Minibinder design against a putative LAGLIDADG homing endonuclease

The target was a putative LAGLIDADG homing endonuclease from Ulotrichales.

Target sequence: MLKSIKQNENKPCTFGAGQKGDCQKYISIHAPKAKKAVSEEEFGHFLAGLIDSDGSIAKPGYVQIDFHTNDISVAYYIKKRIGYGKISQEKKRFSVRYRCTPTPGLVLIADLIRNKLKHSSKIDQFNSRLVPKLNCDPTTYTDCDILQNHWLAGFIQGDGCLSILQCKNRNKTSLKSTIVIQISQKTEKLLSLIQTYLGGYVGYRKSQDTFYYITGSFTSAVLFINYLDRFQLMGNKLTQYWLWRKAYLVFQTGLHLTPKGEAKLSLKKAQLSKLRANKLETLSQDDLDYRLQAKLKRKAKRSASTVTE

Starting minibinder, 70 residues: MRRELREEFEEFMEDLEERLEEEPGFDDEELFEEFLHYMMQEVGVDFDELEEAMERFDSFEDIFEYLARR

Backbone model:
């Protein structure tokens, strides 16, 4: 199909890789219950996606994954699931780092992610840094349907941006709002893979020497929602997703073209922006001290209530 | 702002408006998506800058004018 800049060859209402079509613009009004990867295979794909986005395998042969401060709960989940590693806070960046150095933990991670990594630099790191240290089997790129496992959820968890955009007046169009997925990467290959399955655009920014994936289409939004409902994000990012999903329901009904729908989207946009903000980065020391004291007061109050209740 | 960049943007917007009128499969959401892609690729802004500009300005032209100067 060559009717638009989007270079997706599959137009019919056929569900699958590279699918593009207007007939798939509807989602259920009922979001699924929150769930996590159950099996080691499912978790391995999610972990590989995290490492492909915000992780690294350092030269000494240890594994680390960086998280936004707002997702420290995800870092603790990873530590609990693997059973090894330490979590530290990078104060100046307002980020959290999971790091695994013990050999038993590295063996577990290697087994979980082998043949599930897709980023060429992470594959090279695994094979040059983990394999010699652990004397284990190497990893290779495996071509698979990324819509059928948790890898993409792990990748979006790390590098994905879910957004709602509003522009009060646009020349010669009635659409004032749209829903967006954006991802930035140093290299193009994984973004082109995502484009193949989910549509959208891949481009390059000379000023930053980075590639990006972006889509604002409702067709792509539905494809992402159908995927992320099955293969879920975690923590703060999952909360962002639920808000973003609810915003799509406004677009789905056409209410976004009305003043009431635009106001509803504006509220959801503000809520989403607050969830994405690094609140610790913007807080003064007085605000942090106040929050700590309030937390301690609530904890003491709950302990007293537990005794009486 | 360079004259060539402004002239290229005007041609881009005219093309999009023509496509909106002439292509049955090209609608307002695809026009919006095309604008986002153009700003990131041809003007070279990042997504955070684009989000911020859309909160401050009322039209694609005003958003372009603001971001092309930076």
């Amino acid at each position: 199909m060559l009717k638009s800049i989007k270079q997706n060859e599959n137009k019919p209402c056929t569900f699958g890789a590279g699918q593009k079509g207007d007939c798939q613009k509807y989602i259920s009004i009922h979001a699924p219950k929150a769930k996590k990867a159950v099996s080691e295979e499912e978790f391995g794909h999610f972990l590989a996606g995290l490492i492909d986005s915000d992780g690294s395998i350092a030269k000494p042969g240890y594994v680390q994954i960086d998280f936004h401060t707002n997702d420290i709960s995800v870092a603790y989940y990873i530590k609990k699931r693997i059973g090894y590693g330490k979590i530290s806070q990078e104060k100046k960046r307002f980020s959290v780092r999971y790091r695994c150095t013990p050999t038993p933990g590295l063996v577990l991670i290697a087994d979980l992610i082998r043949n599930k990594l897709k980023h060429s630099s992470k594959i090279d790191q695994f094979n040059s840094r983990l394999v010699p240290k652990l004397n284990c089997d190497p990893t290779t790129y495996t071509d698979c349907d990324i819509l059928q496992n948790h890898w993409l959820a792990g990748f979006i968890q790390g590098d994905g941006c879910l957004s709602i955009l509003q522009c009060k007046n646009r020349n010669k169009t009635s659409l004032k709002s749209t829903i967006v997925i954006q991802i930035s990467q140093k290299t193009e290959k994984l973004l082109s893979l995502i484009q193949t399955y989910l549509g959208g655009y891949v481009g390059y920014r000379k000023s930053q020497d980075t590639f990006y994936y972006i889509t604002g289409s409702f067709t792509s939004a539905v494809l992402f929602i159908n995927y992320l409902d099955r293969f879920q994000l975690m923590g703060n990012k999952l909360t962002q997703y639920w808000l973003w999903r609810k915003a799509y329901l406004v677009f789905q009904t056409g209410l976004h073209l009305t003043p009431k729908g635009e106001a509803k989207l504006s509220l959801k946009k503000a809520q989403l922006s607050k969830l994405r903000a690094n609140k610790l980065e913007t807080l003064s020391q007085d605000d942090l001290d106040y929050r700590l004291q309030a937390k301690l007061k609530r904890k003491a109050k709950r302990s007293a209530s537990t005794v009486t209740e | 702002m360079r004259r060539e960049l402004r002239e290229e943007f005007e041609e881009f917007m005219e093309d999009l408006e023509e496509r909106l009128e002439e292509e049955p499969g090209f609608d307002d959401e695809e026009l919006f998506e095309e604008f986002l892609h153009y700003m990131m690729q041809e003007v070279g802004v990042d997504f955070d800058e684009l989000e911020e500009a859309m909160e401050r300005f009322d039209s694609f032209e005003d958003i372009f004018e603001y971001l092309a100067r930076r």

All structures and outcomes below were computed from predictions of the binding interface, and none was measured.

The first step was H37W, in the binder's second helix. H37 lay against target Y201 and Y212 and hydrogen-bonded to Y212 through both side chain and backbone. The swap rendered the binder less potent in the prediction, so the starting design remained the baseline. The variant could not be placed reliably on the target, which left the cause uncertain, though tryptophan may have been too bulky beside the tyrosines.

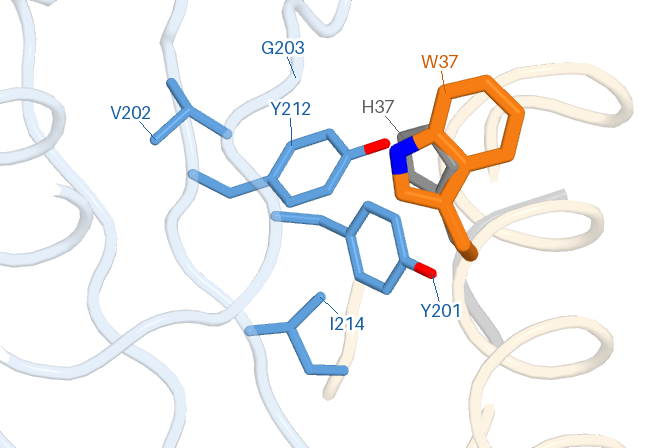
H37W near target Y201 and Y212, with the old side chain gray, the new one orange and target residues blue. Dashes in these pictures mark polar contacts in a single prediction; the text goes by what most predictions agree on, which may be fewer bonds.

The next step combined H37Y+M40Q+E51V. Along the helix from H37, M40 touched target Q182, R205, Y212 and I214. In the third helix, E51 touched target L165, hydrogen-bonded to S163 and formed a salt bridge with R276. Owing to these swaps, the modelled complex weakened, and they were dropped. No dependable binding arrangement emerged. Losing either nonpolar packing or a charge pair could have hurt, but no single swap could be blamed.

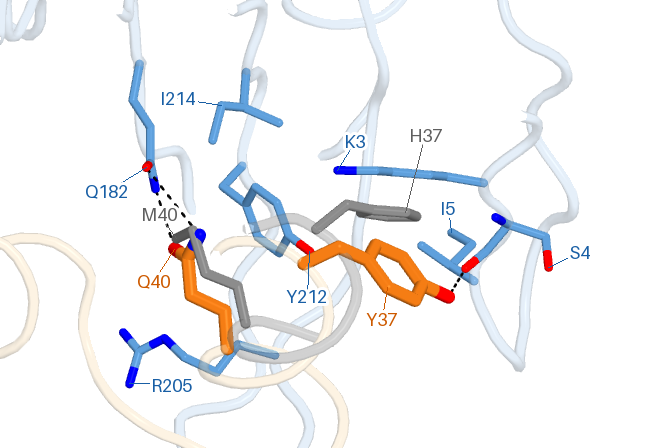
H37Y and M40Q with target Q182, R205, Y212 and I214.

E29D+E51Q shortened one glutamate and neutralized another. E29, in the second helix, paired with target K25, touched F218 and hydrogen-bonded to its backbone, while E51 paired with target R276. Introducing both swaps greatly decreased predicted affinity, and the baseline stood. The binder's position was again uncertain, so the effects of shorter reach and lost charge could not be traced.

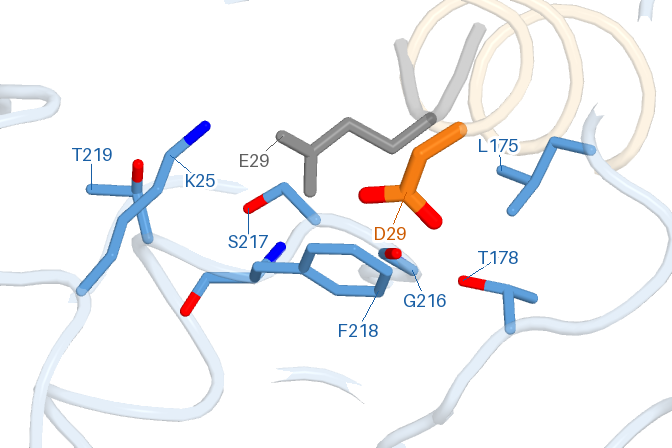
E29D, with the variant laid onto the earlier design's pose, near target K25 and F218.

D58S changed the loop after the third helix, where D58 touched target K168 and shared a backbone hydrogen bond with N169. The swap left the binder's predicted potency about the same and was not kept. S58 still touched K168, and the backbone bond moved to that residue. A contact made through the main chain probably had little need of the carboxylate.

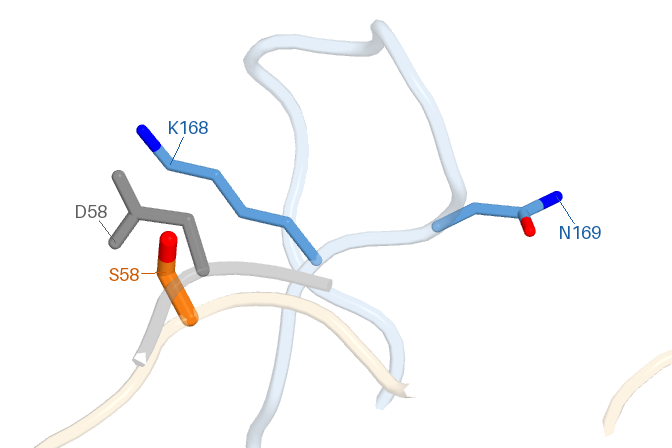
D58S beside target K168 and N169.

M54F replaced a third-helix methionine that rested on target L165. Owing to this swap, the modelled complex strengthened, and F54 entered the baseline. The ring kept the L165 contact and also reached target C167, while binder E29 gained contact with target S217. A broad, rigid side chain likely covered the nonpolar L165 and C167 patch better than flexible methionine had.

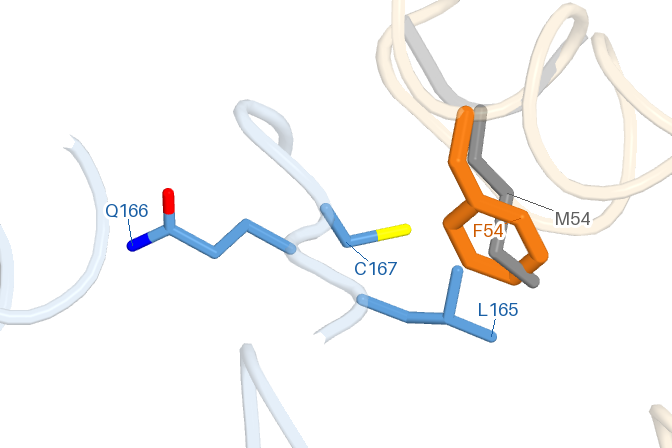
M54F with target L165, Q166 and C167.

F32S removed a second-helix ring that touched target L165, L175, S177 and T178. Introducing serine left computed affinity essentially unchanged, and the baseline kept F32. S32 only grazed target K176, and the binder shifted. Its D28 moved from target L175 to K176, its F54 and E55 reached target L175 and K269 respectively, and its E29 lost target K25 and S217. The new contacts may have offset the missing ring.

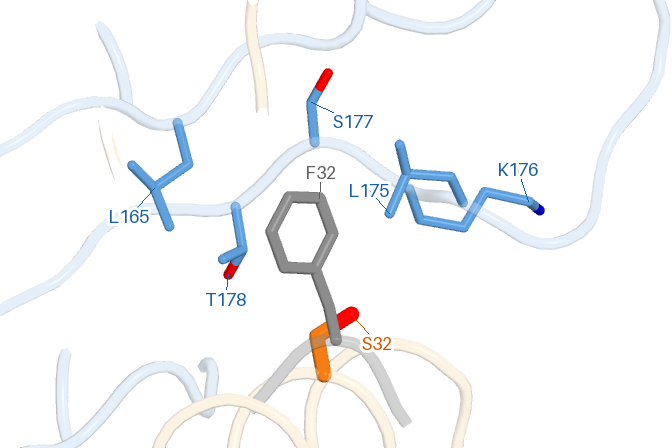
F32S with target L165, L175, K176, S177 and T178.

D27T altered the loop before the second helix, where D27 only brushed target K25. The swap rendered the binder more potent in the model and was carried forward. T27 made no consistent contact with the target, so the contacts did not explain the gain.

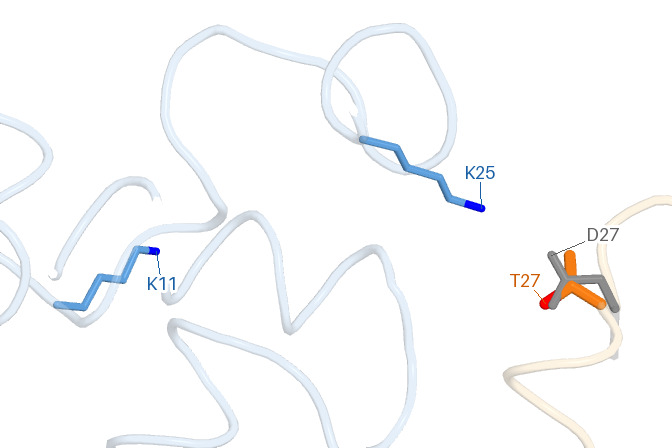
D27T near target K11 and K25.

F32I returned to the phenylalanine lying against target L165, L175, S177 and T178. With this swap the predicted complex strengthened, and I32 joined the baseline. Isoleucine sat against target K176, S177 and T178 in a shifted pose. Binder D28 gave up target S174 and L175 for a salt bridge with K176, binder L31 also reached K176, and binder E17 lost target K172. Since serine had only matched phenylalanine, a medium-sized nonpolar side chain may have allowed the move toward K176 while keeping packing that serine could not supply.

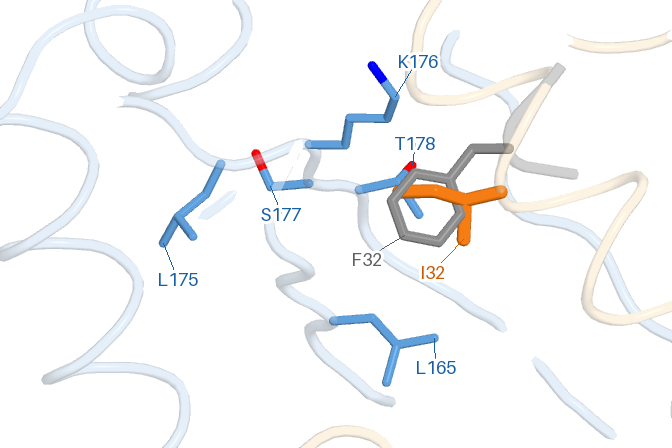
F32I with target L165, L175, K176, S177 and T178.

H37Y was then tried alone, at the histidine that still touched target Y201 and Y212 and hydrogen-bonded to the latter. Introducing tyrosine sharply decreased predicted affinity, and H37 stayed. Y37 touched both target tyrosines and V202 and bonded to the V202 backbone, but its position no longer bonded to Y212. The binder shifted, with its Q41 gaining a hydrogen bond to Y212 and its M40 losing target Q182. The longer ring probably disturbed a close polar fit that the added contacts could not replace.

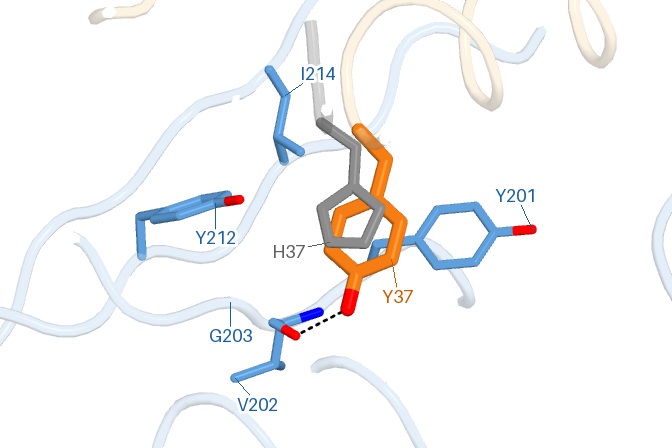
H37Y among target Y201, V202 and Y212.

E29G+L31F changed the early part of the second helix. By then E29 lay against target S217 and F218 without its salt bridge, and L31 touched target K176. Owing to the pair, the computed complex strengthened, and both swaps were kept. G29 merely skimmed target S177 and T178, while F31 stayed on K176. As the pose shifted, binder E17 and Q41 gained hydrogen bonds to target N169 and Y212 respectively, and binder I32 reached target L165. Binder D28 lost its salt bridge, and binder E33 lost target T215. Glycine may have let the helix resettle, or the ring may have suited the lysine's hydrocarbon stem, but neither swap was tested alone.

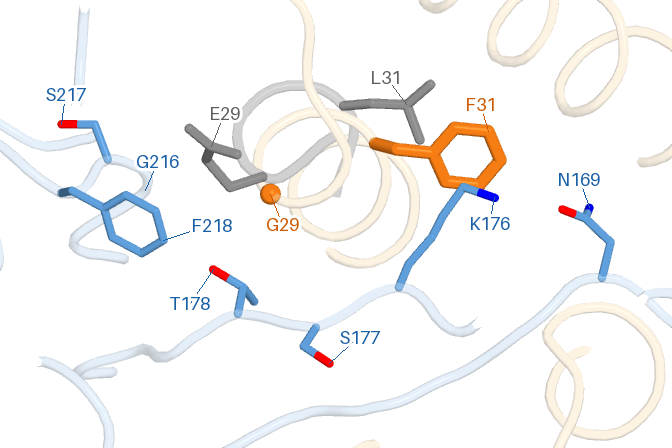
E29G+L31F with target K176, S177, T178, S217 and F218.

E34R+G44D+D46S covered the second helix and the loop after it. In the baseline, E34 had no stable target contact, the G44 backbone hydrogen-bonded to target Q208, and D46 grazed target R205 and Q208. Introducing the three swaps increased predicted affinity, and all were retained. R34 lay against target Y201 and hydrogen-bonded to it. D44 formed a salt bridge with target R205 and hydrogen bonds with R205 and S207, whereas S46 only brushed R205. Elsewhere, binder E17, T27 and E30 gained target K176, F218 and S217 respectively, while binder I32 and M40 lost some packing. The polar contacts of R34 and D44 offered a plausible explanation, although their shares could not be separated.

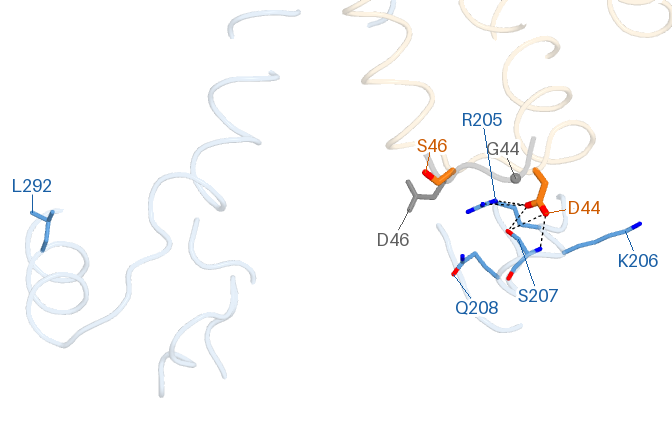
G44D and D46S with target R205, S207 and Q208.

H37F put a nonpolar ring in place of the histidine beside target Y201 and Y212. The swap made the binder less potent in the prediction and was discarded. F37 touched Y212 but lost Y201 and the hydrogen bonds. Binder M40 again lost target Q182, and binder Q41 bonded to Y212 through its side chain instead of its backbone. Together with tryptophan and tyrosine, this suggested that the site depended on histidine's small size and polar ring.

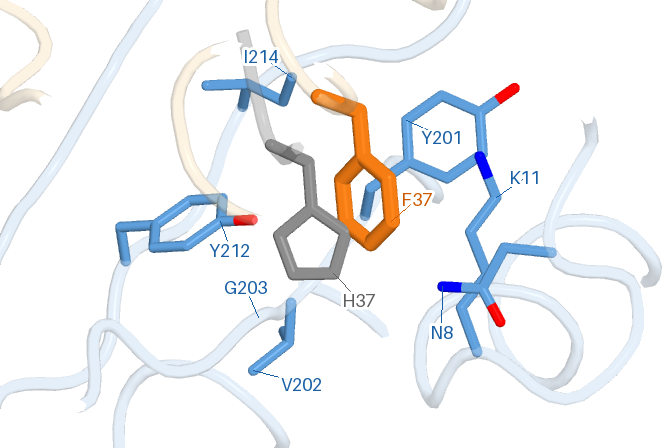
H37F with target Y201, Y212 and I214.

D28E lengthened a second-helix acid that touched target K176. After this swap the modelled complex held about as well as before, and the baseline kept D28. E28 still touched K176 and added a hydrogen bond to the target S177 backbone, while binder E61 lost its bond to target N169. The gain and loss may have cancelled.

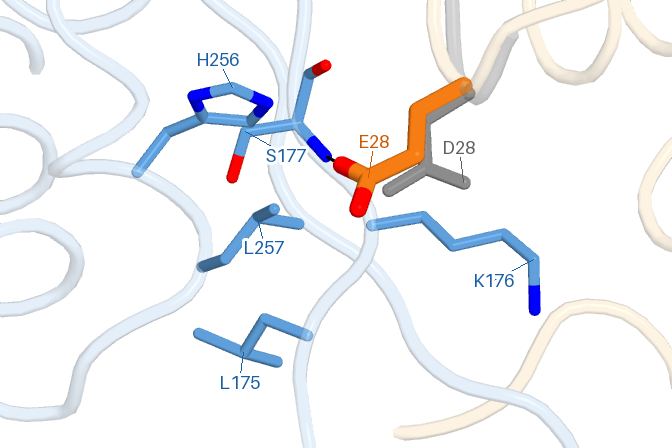
D28E near target L175, K176 and S177.

F54R placed a charge where the third-helix ring covered target L165 and C167. Introducing arginine greatly decreased predicted affinity, so F54 stayed. R54 left the patch and only grazed target L280. The binder shifted, its T27 losing target F218 and its E33 losing packing on target G216 and a bond to the S217 backbone. Burying a charge on this nonpolar surface was probably too costly, consistent with both methionine and phenylalanine having sat there.

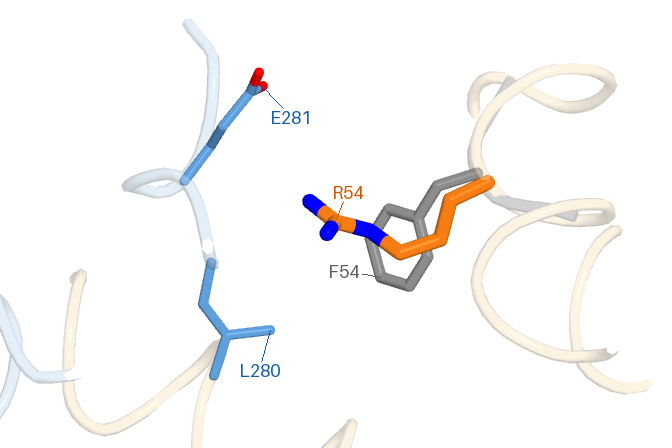
F54R, with the old binder laid onto the new pose, near target L280 and E281.

The best design carried D27T+E29G+L31F+F32I+E34R+G44D+D46S+M54F. It was predicted to bind far better than the start, with a confidently modelled interface.

Final sequence: MRRELREEFEEFMEDLEERLEEEPGFTDGEFIERFLHYMMQEVDVSFDELEEAFERFDSFEDIFEYLARR

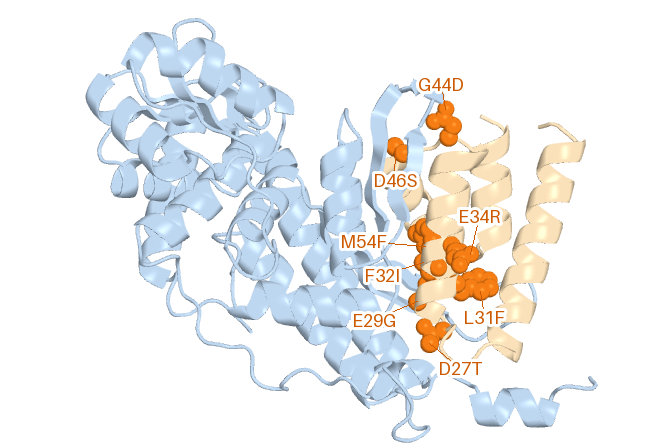
The whole final complex, with the target pale blue, the binder pale orange and side chains that differ from the start as orange spheres.

Overall, the predictions favored an interface carried by the binder's second and third helices. The clearest preferences were histidine at 37 beside target Y201 and Y212, phenylalanine at 54 on target L165 and C167, and a medium-sized nonpolar residue at 32 against target K176, S177 and T178. Threonine at 27 helped for no evident reason. Glycine at 29 with phenylalanine at 31 was favored only as a pair. Arginine at 34 by target Y201 and aspartate at 44 by target R205 and S207 were favored only as a group with serine at 46. Binder L36, M40 and F47 supplied further packing, E33 and E51 made polar contacts, and the fourth helix met the target loop from K168 to R170, though none of these was tested alone. The predictions disfavored larger rings at 37, arginine at 54, and both combinations that removed the charge of E51.